Student: The target is an Smr domain-containing protein from Bacillota: MKEPFVTIDLHGMRQDEAIKIIDKAIAAADATTYQIRLIHGYNRGTSLRTMIYDWYRYESKIKRIIPGDNPGITILVMRELYGT
The starting antibody Fv is: VH: QVQLVQSGAEVKKPGASVKVSCKASGYTSTENYVNWMRQAPGQGLEWMGWIYAATRKTTYADKFQGRVTFTLDTSISTAYMELSRLRSDDTAVYYCARVDLTSGGGHGEKWGQGTLVTVSS VL: DVVMTQSPLSLPVTLGQPASISCRSSQSLVDSNGANQLHWYLQKPGQSPQLLIYLVSFREWGVPDRFSGSGSGTDFTLKISRVEAEDVGVYYCMQGLESPFTFGQGTKLEIK

The predicted pose of the binder on its target:
Amino acid sequence: MKEPFVTIDLHGMRQDEAIKIIDKAIAAADATTYQIRLIHGYNRGTSLRTMIYDWYRYESKIKRIIPGDNPGITILVMRELYGT
Amino acid sequence: QVQLVQSGAEVKKPGASVKVSCKASGYTSTENYVNWMRQAPGQGLEWMGWIYAATRKTTYADKFQGRVTFTLDTSISTAYMELSRLRSDDTAVYYCARVDLTSGGGHGEKWGQGTLVTVSS
Amino acid sequence: DVVMTQSPLSLPVTLGQPASISCRSSQSLVDSNGANQLHWYLQKPGQSPQLLIYLVSFREWGVPDRFSGSGSGTDFTLKISRVEAEDVGVYYCMQGLESPFTFGQGTKLEIK
């Protein structure tokens, strides 16, 4: 799964299930993985979104965590667009 | 789909300043970079620098440091490039290019149509 | 500054034939993650440049699969498997590793 954009649908999952899937995607990420896009939804509150920020804040492979283009998406930026 | 529309062509005398605008239409996030490039007539592309919209942090190519300023007006989704102390070798088409980190799929890079700035005495 | 050198600078091609453009950098473009910060742009006649390929080999959205990129370190290649009339324009490689980001001189592709 060496793709620049990896999309994972997490909506409806419990946090412990989502963590296992996200961990696997992070472990599989390499130099060409630009983003891991996490679809967690919005209508059932923000518990998955909050967990993603809290749990992955210090993950060394993640450059930063940003919101997606809607409130049900959170993006793990694995590499910057430009950089030294 | 985001479109970038730049301000119209300008004719300036040496020593003047020019301010080029670059307006993004459509929904836009602050997770983007706005690059500025120029292209002298019949020449290649030259990167001038960028501004990161979320923080307004700027990086200028050393060649332009002290003469160029990038700014944003987020209320109208517009980026600006101001180049001062113009000289004839600043005659070029100036481009903005916006890279949207949230677009998903591809690099999310869109360019404005270009703005011709002519500097002549 | 990182110097980007393209060859050829002029590339006349017969419709339907392959085309290949070389780009060489004055230093390695490998970033701290191990990816090569090399990108390809096309400027069609009378148009703004458009991104074709980023990080050596990934096509931007809407770019046909007849475009491919390869290379690493300092040597990179853009290939068009079968040239079409809409491919006419000037191709630039660009390094995004070190400020100031720099472009090659351009390769003008024409139909002969």
How does it sit?

Tutor: Every structure and binding outcome here is predicted, with no experiment behind it. H: and L: mark the antibody's heavy and light chains, each numbered sequentially; target residues have no prefix. CDR-H3 makes backbone hydrogen bonds to strand residues Q35 and R37, and H:Y52 bonds to R64. On a target loop, Y82 lies among H:W50, L:H39, L:M94 and L:F101, while R79 forms a salt bridge with L:D31.

Student: What does H:E31R/H:L101F do?

Tutor: H:E31 rests against I66, and the H:L101 backbone bonds to Q35. Predicted binding is much weaker. No reliable pose emerges, so contacts cannot explain the loss, and neither swap can be singled out.

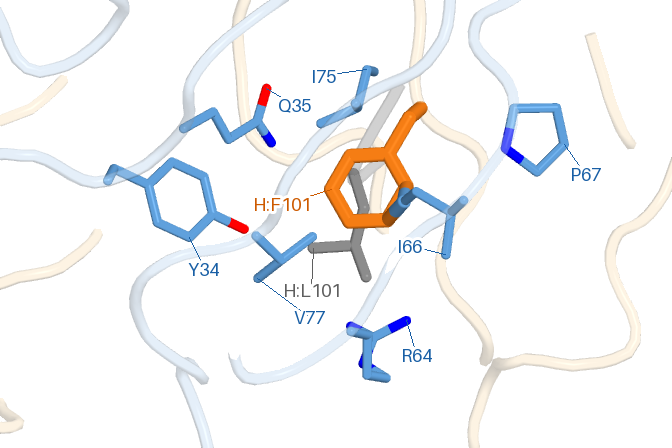
H:L101F near Q35 and I66, with the old side chain gray, the new one orange and target residues blue. Throughout, dashed lines are the polar contacts of just the one model drawn; a bond that most other predictions lack is treated as absent in the text.

Student: And H:Y33I?

Tutor: This CDR-H1 tyrosine only grazes R64 and E80. The mutant is predicted to bind far more weakly. Its placement is uncertain; perhaps the ring supports neighboring loops.

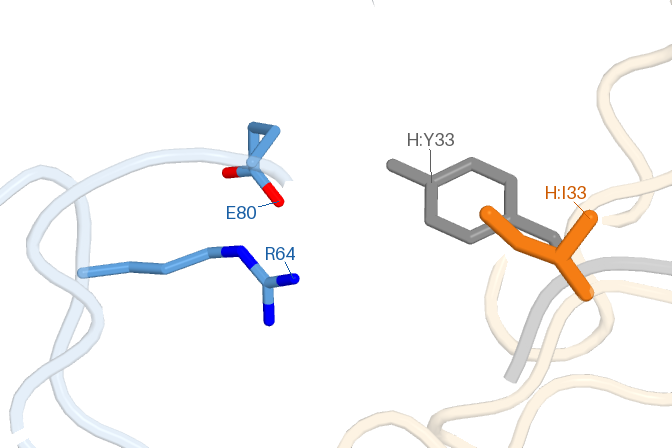
H:Y33I beside R64 and E80.

Student: What about H:E31V?

Tutor: The glutamate lies against I66. With valine, predicted binding is much weaker, and there is no trustworthy pose. The negative charge may matter with R64 nearby.

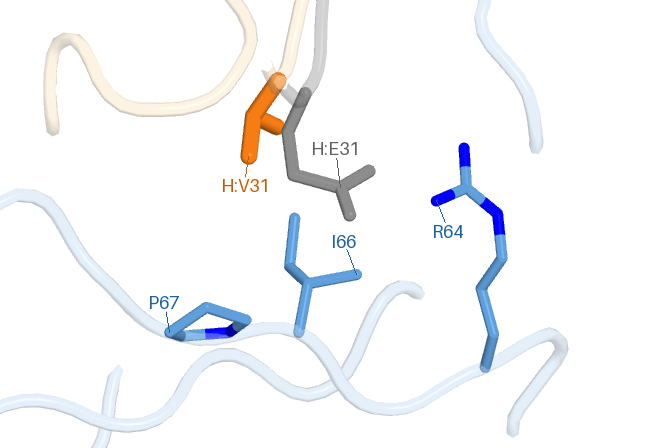
H:E31V laid onto the earlier design's pose, near R64, I66 and P67.

Student: How does H:G104W/L:E98D fare?

Tutor: H:G104 in CDR-H3 skims F5 and R37, while L:E98 in CDR-L3 has no lasting contact. Predicted binding is stronger, making this the current lead. Tryptophan covers T7, R37 and I73 and hydrogen-bonds to D69, and backbone bonding to R37 shifts from H:T102 to H:L101 and H:S103. Since L:D98 makes no steady contact, the ring is the likelier contributor, though the swaps come together.

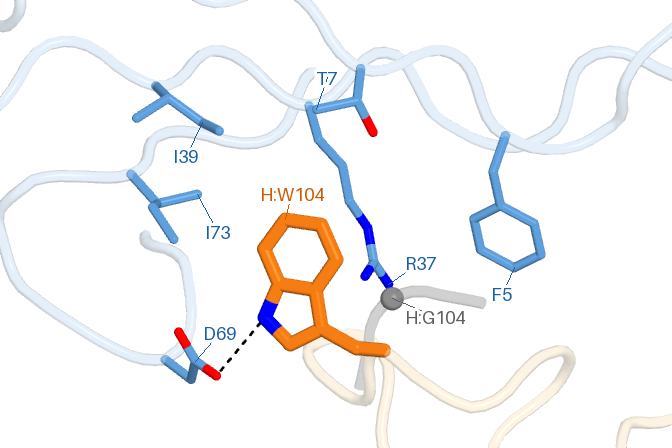
H:G104W among T7, R37, D69 and I73.

Student: What happens with H:W104F?

Tutor: The tryptophan touches T7, R37, I73 and D69. Replacing it weakens predicted binding. Phenylalanine keeps only R37, suggesting that the indole's breadth and its NH donor both help.

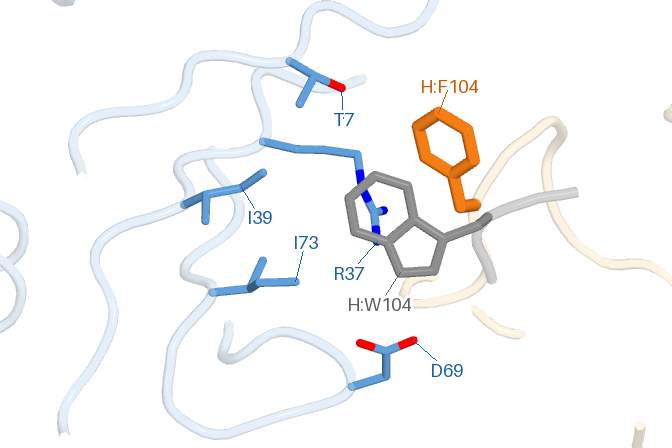
H:W104F with T7, R37, D69 and I73.

Student: And H:L101D?

Tutor: In the current lead, this leucine leans on I66 while its backbone bonds to Q35 and R37. Binding is predicted to be far weaker. No dependable pose results, but a charge beside nonpolar I66 is plausibly costly.

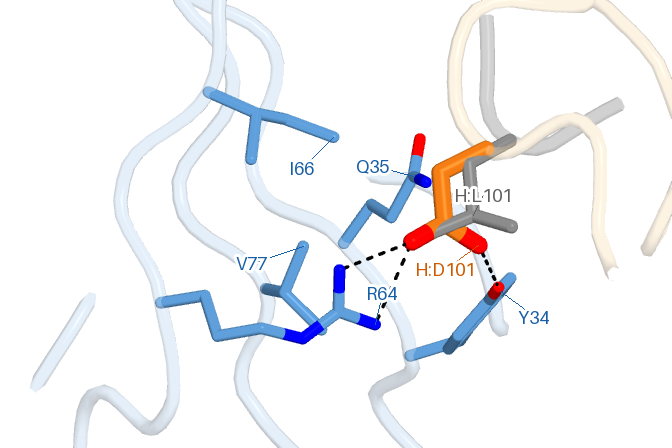
H:L101D near Q35, I66 and V77.

Student: What comes of H:Y33F/L:D31Y?

Tutor: H:Y33 brushes R64 and E80, and L:D31 in CDR-L1 pairs with R79. The result is much weaker predicted binding. H:F33 still brushes R64, while L:Y31 lies against E80. New light-chain hydrogen bonds form, but some packing on A31, L81 and Y82 goes. The lost salt bridge may be responsible, though the missing H:Y33 hydroxyl could also matter.

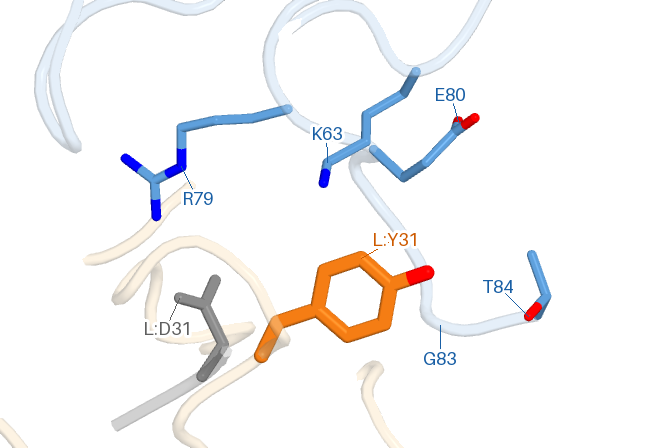
L:D31Y beside K63, R79 and E80.

Student: What about H:G106F?

Tutor: This CDR-H3 glycine scarcely reaches F5. Predicted binding becomes weaker. The ring gains no real hold on F5, while H:L101 loses its bond to R37, and H:T102 and H:W104 let go of D69. The loop's shape may depend on glycine's flexibility.

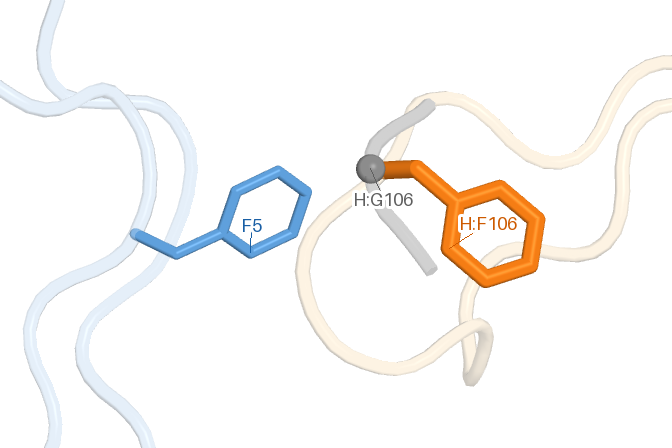
H:G106F next to F5.

Student: How does H:L101T do?

Tutor: Leucine contacts I66, with backbone bonds to Q35 and R37. Threonine gives far weaker predicted binding and no reliable pose. Alongside aspartate, this suggests that leucine's nonpolar bulk matters, since all three offer the same backbone groups.

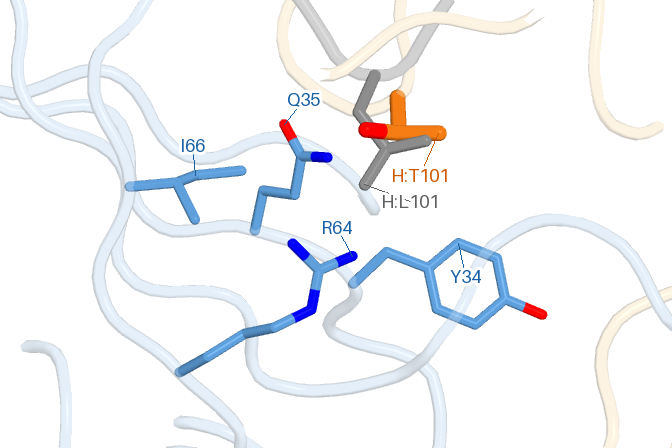
H:L101T near Y34, Q35 and I66.

Student: And L:G96Y?

Tutor: This CDR-L3 glycine bonds to G83, backbone to backbone. Predicted binding weakens sharply. Tyrosine meets Y82, but the G83 bond disappears, as does some heavy-chain packing on I66, P67 and R37. Its bulk probably shifts the target.

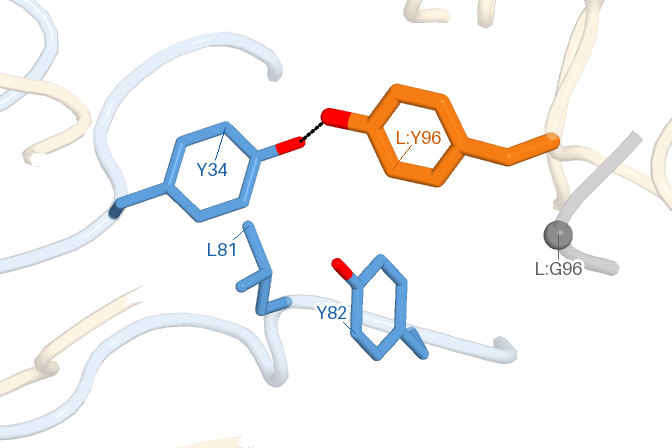
L:G96Y with Y34, L81 and Y82.

Student: What does L:Q37L do?

Tutor: The CDR-L1 glutamine sits against Y82. This mutant has stronger predicted binding and becomes the current lead. Leucine keeps that contact, while L:H39 gains a hydrogen bond to the L81 backbone and H:Y33 gains one to R64. A nonpolar neighbor may seat the Y82 ring better.

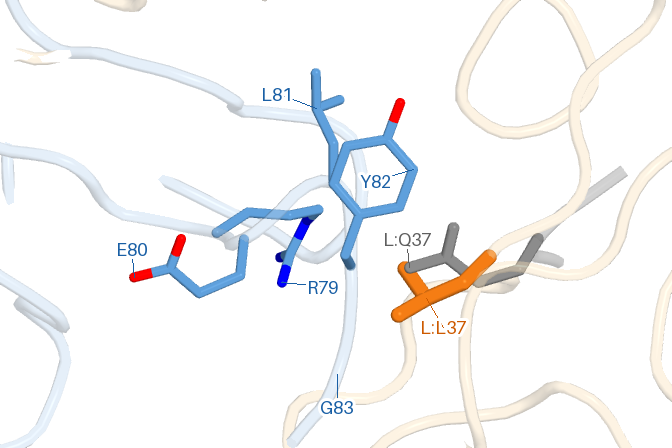
L:Q37L beside L81 and Y82.

Student: How about H:S103E/L:F58D?

Tutor: The H:S103 backbone bonds to R37, and L:F58 in CDR-L2 covers P4 and T32. Together the swaps weaken predicted binding. The H:E103 backbone bonds to Q35, and L:D58 forms a salt bridge with K2 and a hydrogen bond with Y34. However, H:Y52 loses its bond to R64, and H:L101 loses R37 and I66. The new polar contacts apparently do not repay that rearrangement.

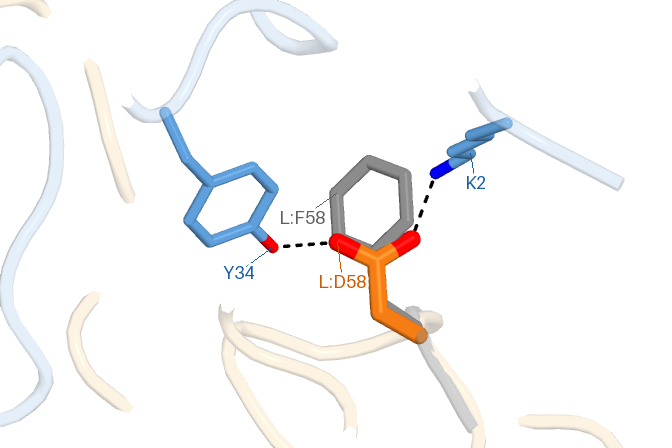
L:F58D near K2 and Y34, with the old binder laid onto the new pose.

Student: And L:L37H?

Tutor: Leucine rests on Y82. With histidine, predicted binding is weaker. It trades that packing for hydrogen bonds to the E80 and L81 backbones. Both glutamine and histidine trail leucine, so nonpolar contact seems preferable here.

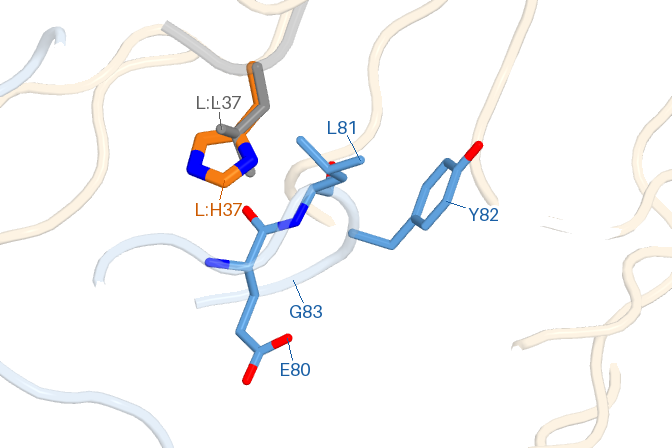
L:L37H with E80, L81 and Y82.

Student: What happens with L:N33K?

Tutor: This CDR-L1 asparagine hydrogen-bonds to K63. Predicted binding grows stronger, and the mutant takes over as the current lead. Lysine lies along A31 and R79 and bonds to the M78 backbone, probably helped by its long chain and terminal amine. Elsewhere, H:E31 gains a salt bridge with R64 as H:Y33 loses its bond there, and H:H107 and L:H39 close against Y82.

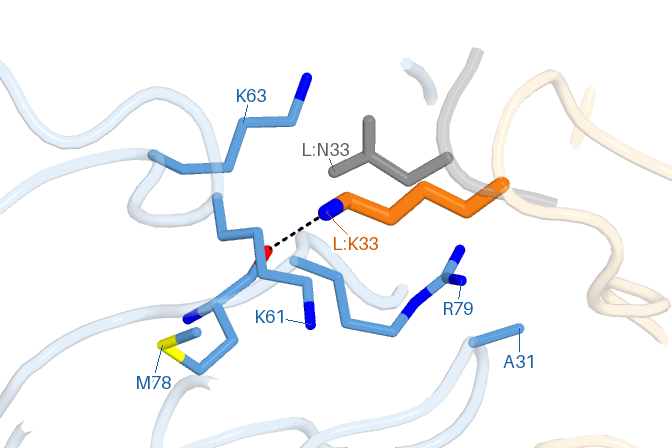
L:N33K among A31, K63, M78 and R79.

Student: What about H:Y52S/H:S103R?

Tutor: H:Y52 in CDR-H2 both presses against R64 and bonds to it, and the H:S103 backbone bonds to R37. Predicted binding is much weaker. H:S52 has no stable contact, while H:R103 keeps the backbone bond. H:W104 also loses D69, and some packing on Y82 and R79 goes. Removing the ring or placing arginine near positive R37 could each be responsible.

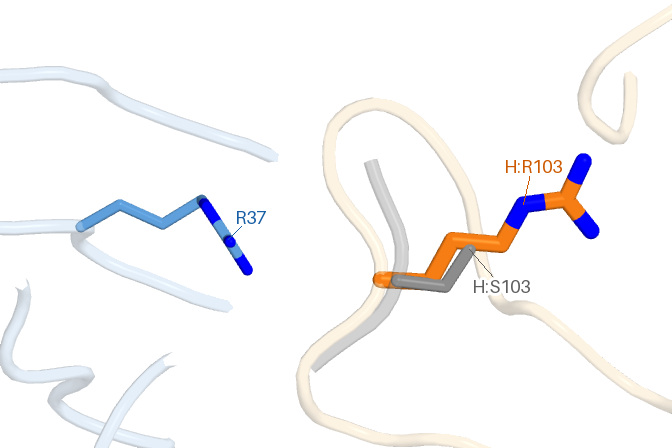
H:S103R beside R37.

Student: Which design comes out best overall?

Tutor: The one carrying H:G104W/L:N33K/L:Q37L/L:E98D, with far stronger predicted binding than the start: VH: QVQLVQSGAEVKKPGASVKVSCKASGYTSTENYVNWMRQAPGQGLEWMGWIYAATRKTTYADKFQGRVTFTLDTSISTAYMELSRLRSDDTAVYYCARVDLTSWGGHGEKWGQGTLVTVSS VL: DVVMTQSPLSLPVTLGQPASISCRSSQSLVDSKGANLLHWYLQKPGQSPQLLIYLVSFREWGVPDRFSGSGSGTDFTLKISRVEAEDVGVYYCMQGLDSPFTFGQGTKLEIK

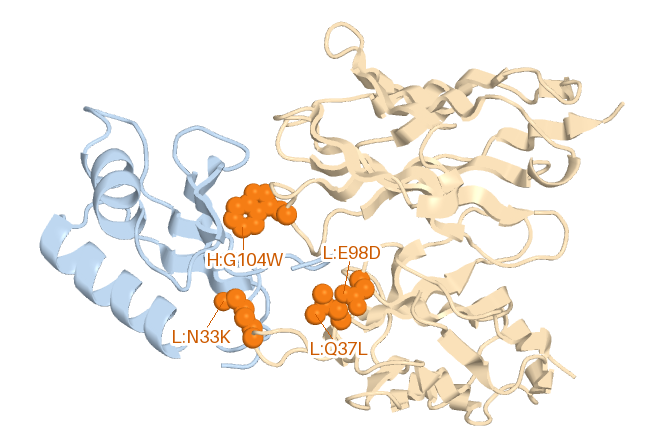
The whole final complex, with the target pale blue, the binder pale orange and side chains that differ from the start as orange spheres.

Student: So what does this target want from a binder?

Tutor: Along the strands, the predictions favor a CDR-H3 whose backbone bonds to Q35 and R37. They prefer leucine at H:101 against I66, tryptophan at H:104 for broad packing and a bond to D69, and glycine at H:106. Around R64, they favor acidic H:E31 and aromatic H:Y33, and probably H:Y52, which changes only in a paired swap.

At the loop from M78 to G83, they favor enclosing Y82 with aromatic and nonpolar groups, including leucine at L:37. They also prefer a long lysine at L:33 reaching the M78 backbone, glycine at L:96 bonding to G83, and probably an acid at L:31 facing R79.

They disfavor bulky rings at H:106 and L:96, small polar residues at H:101, and new polar contacts gained at the expense of existing packing.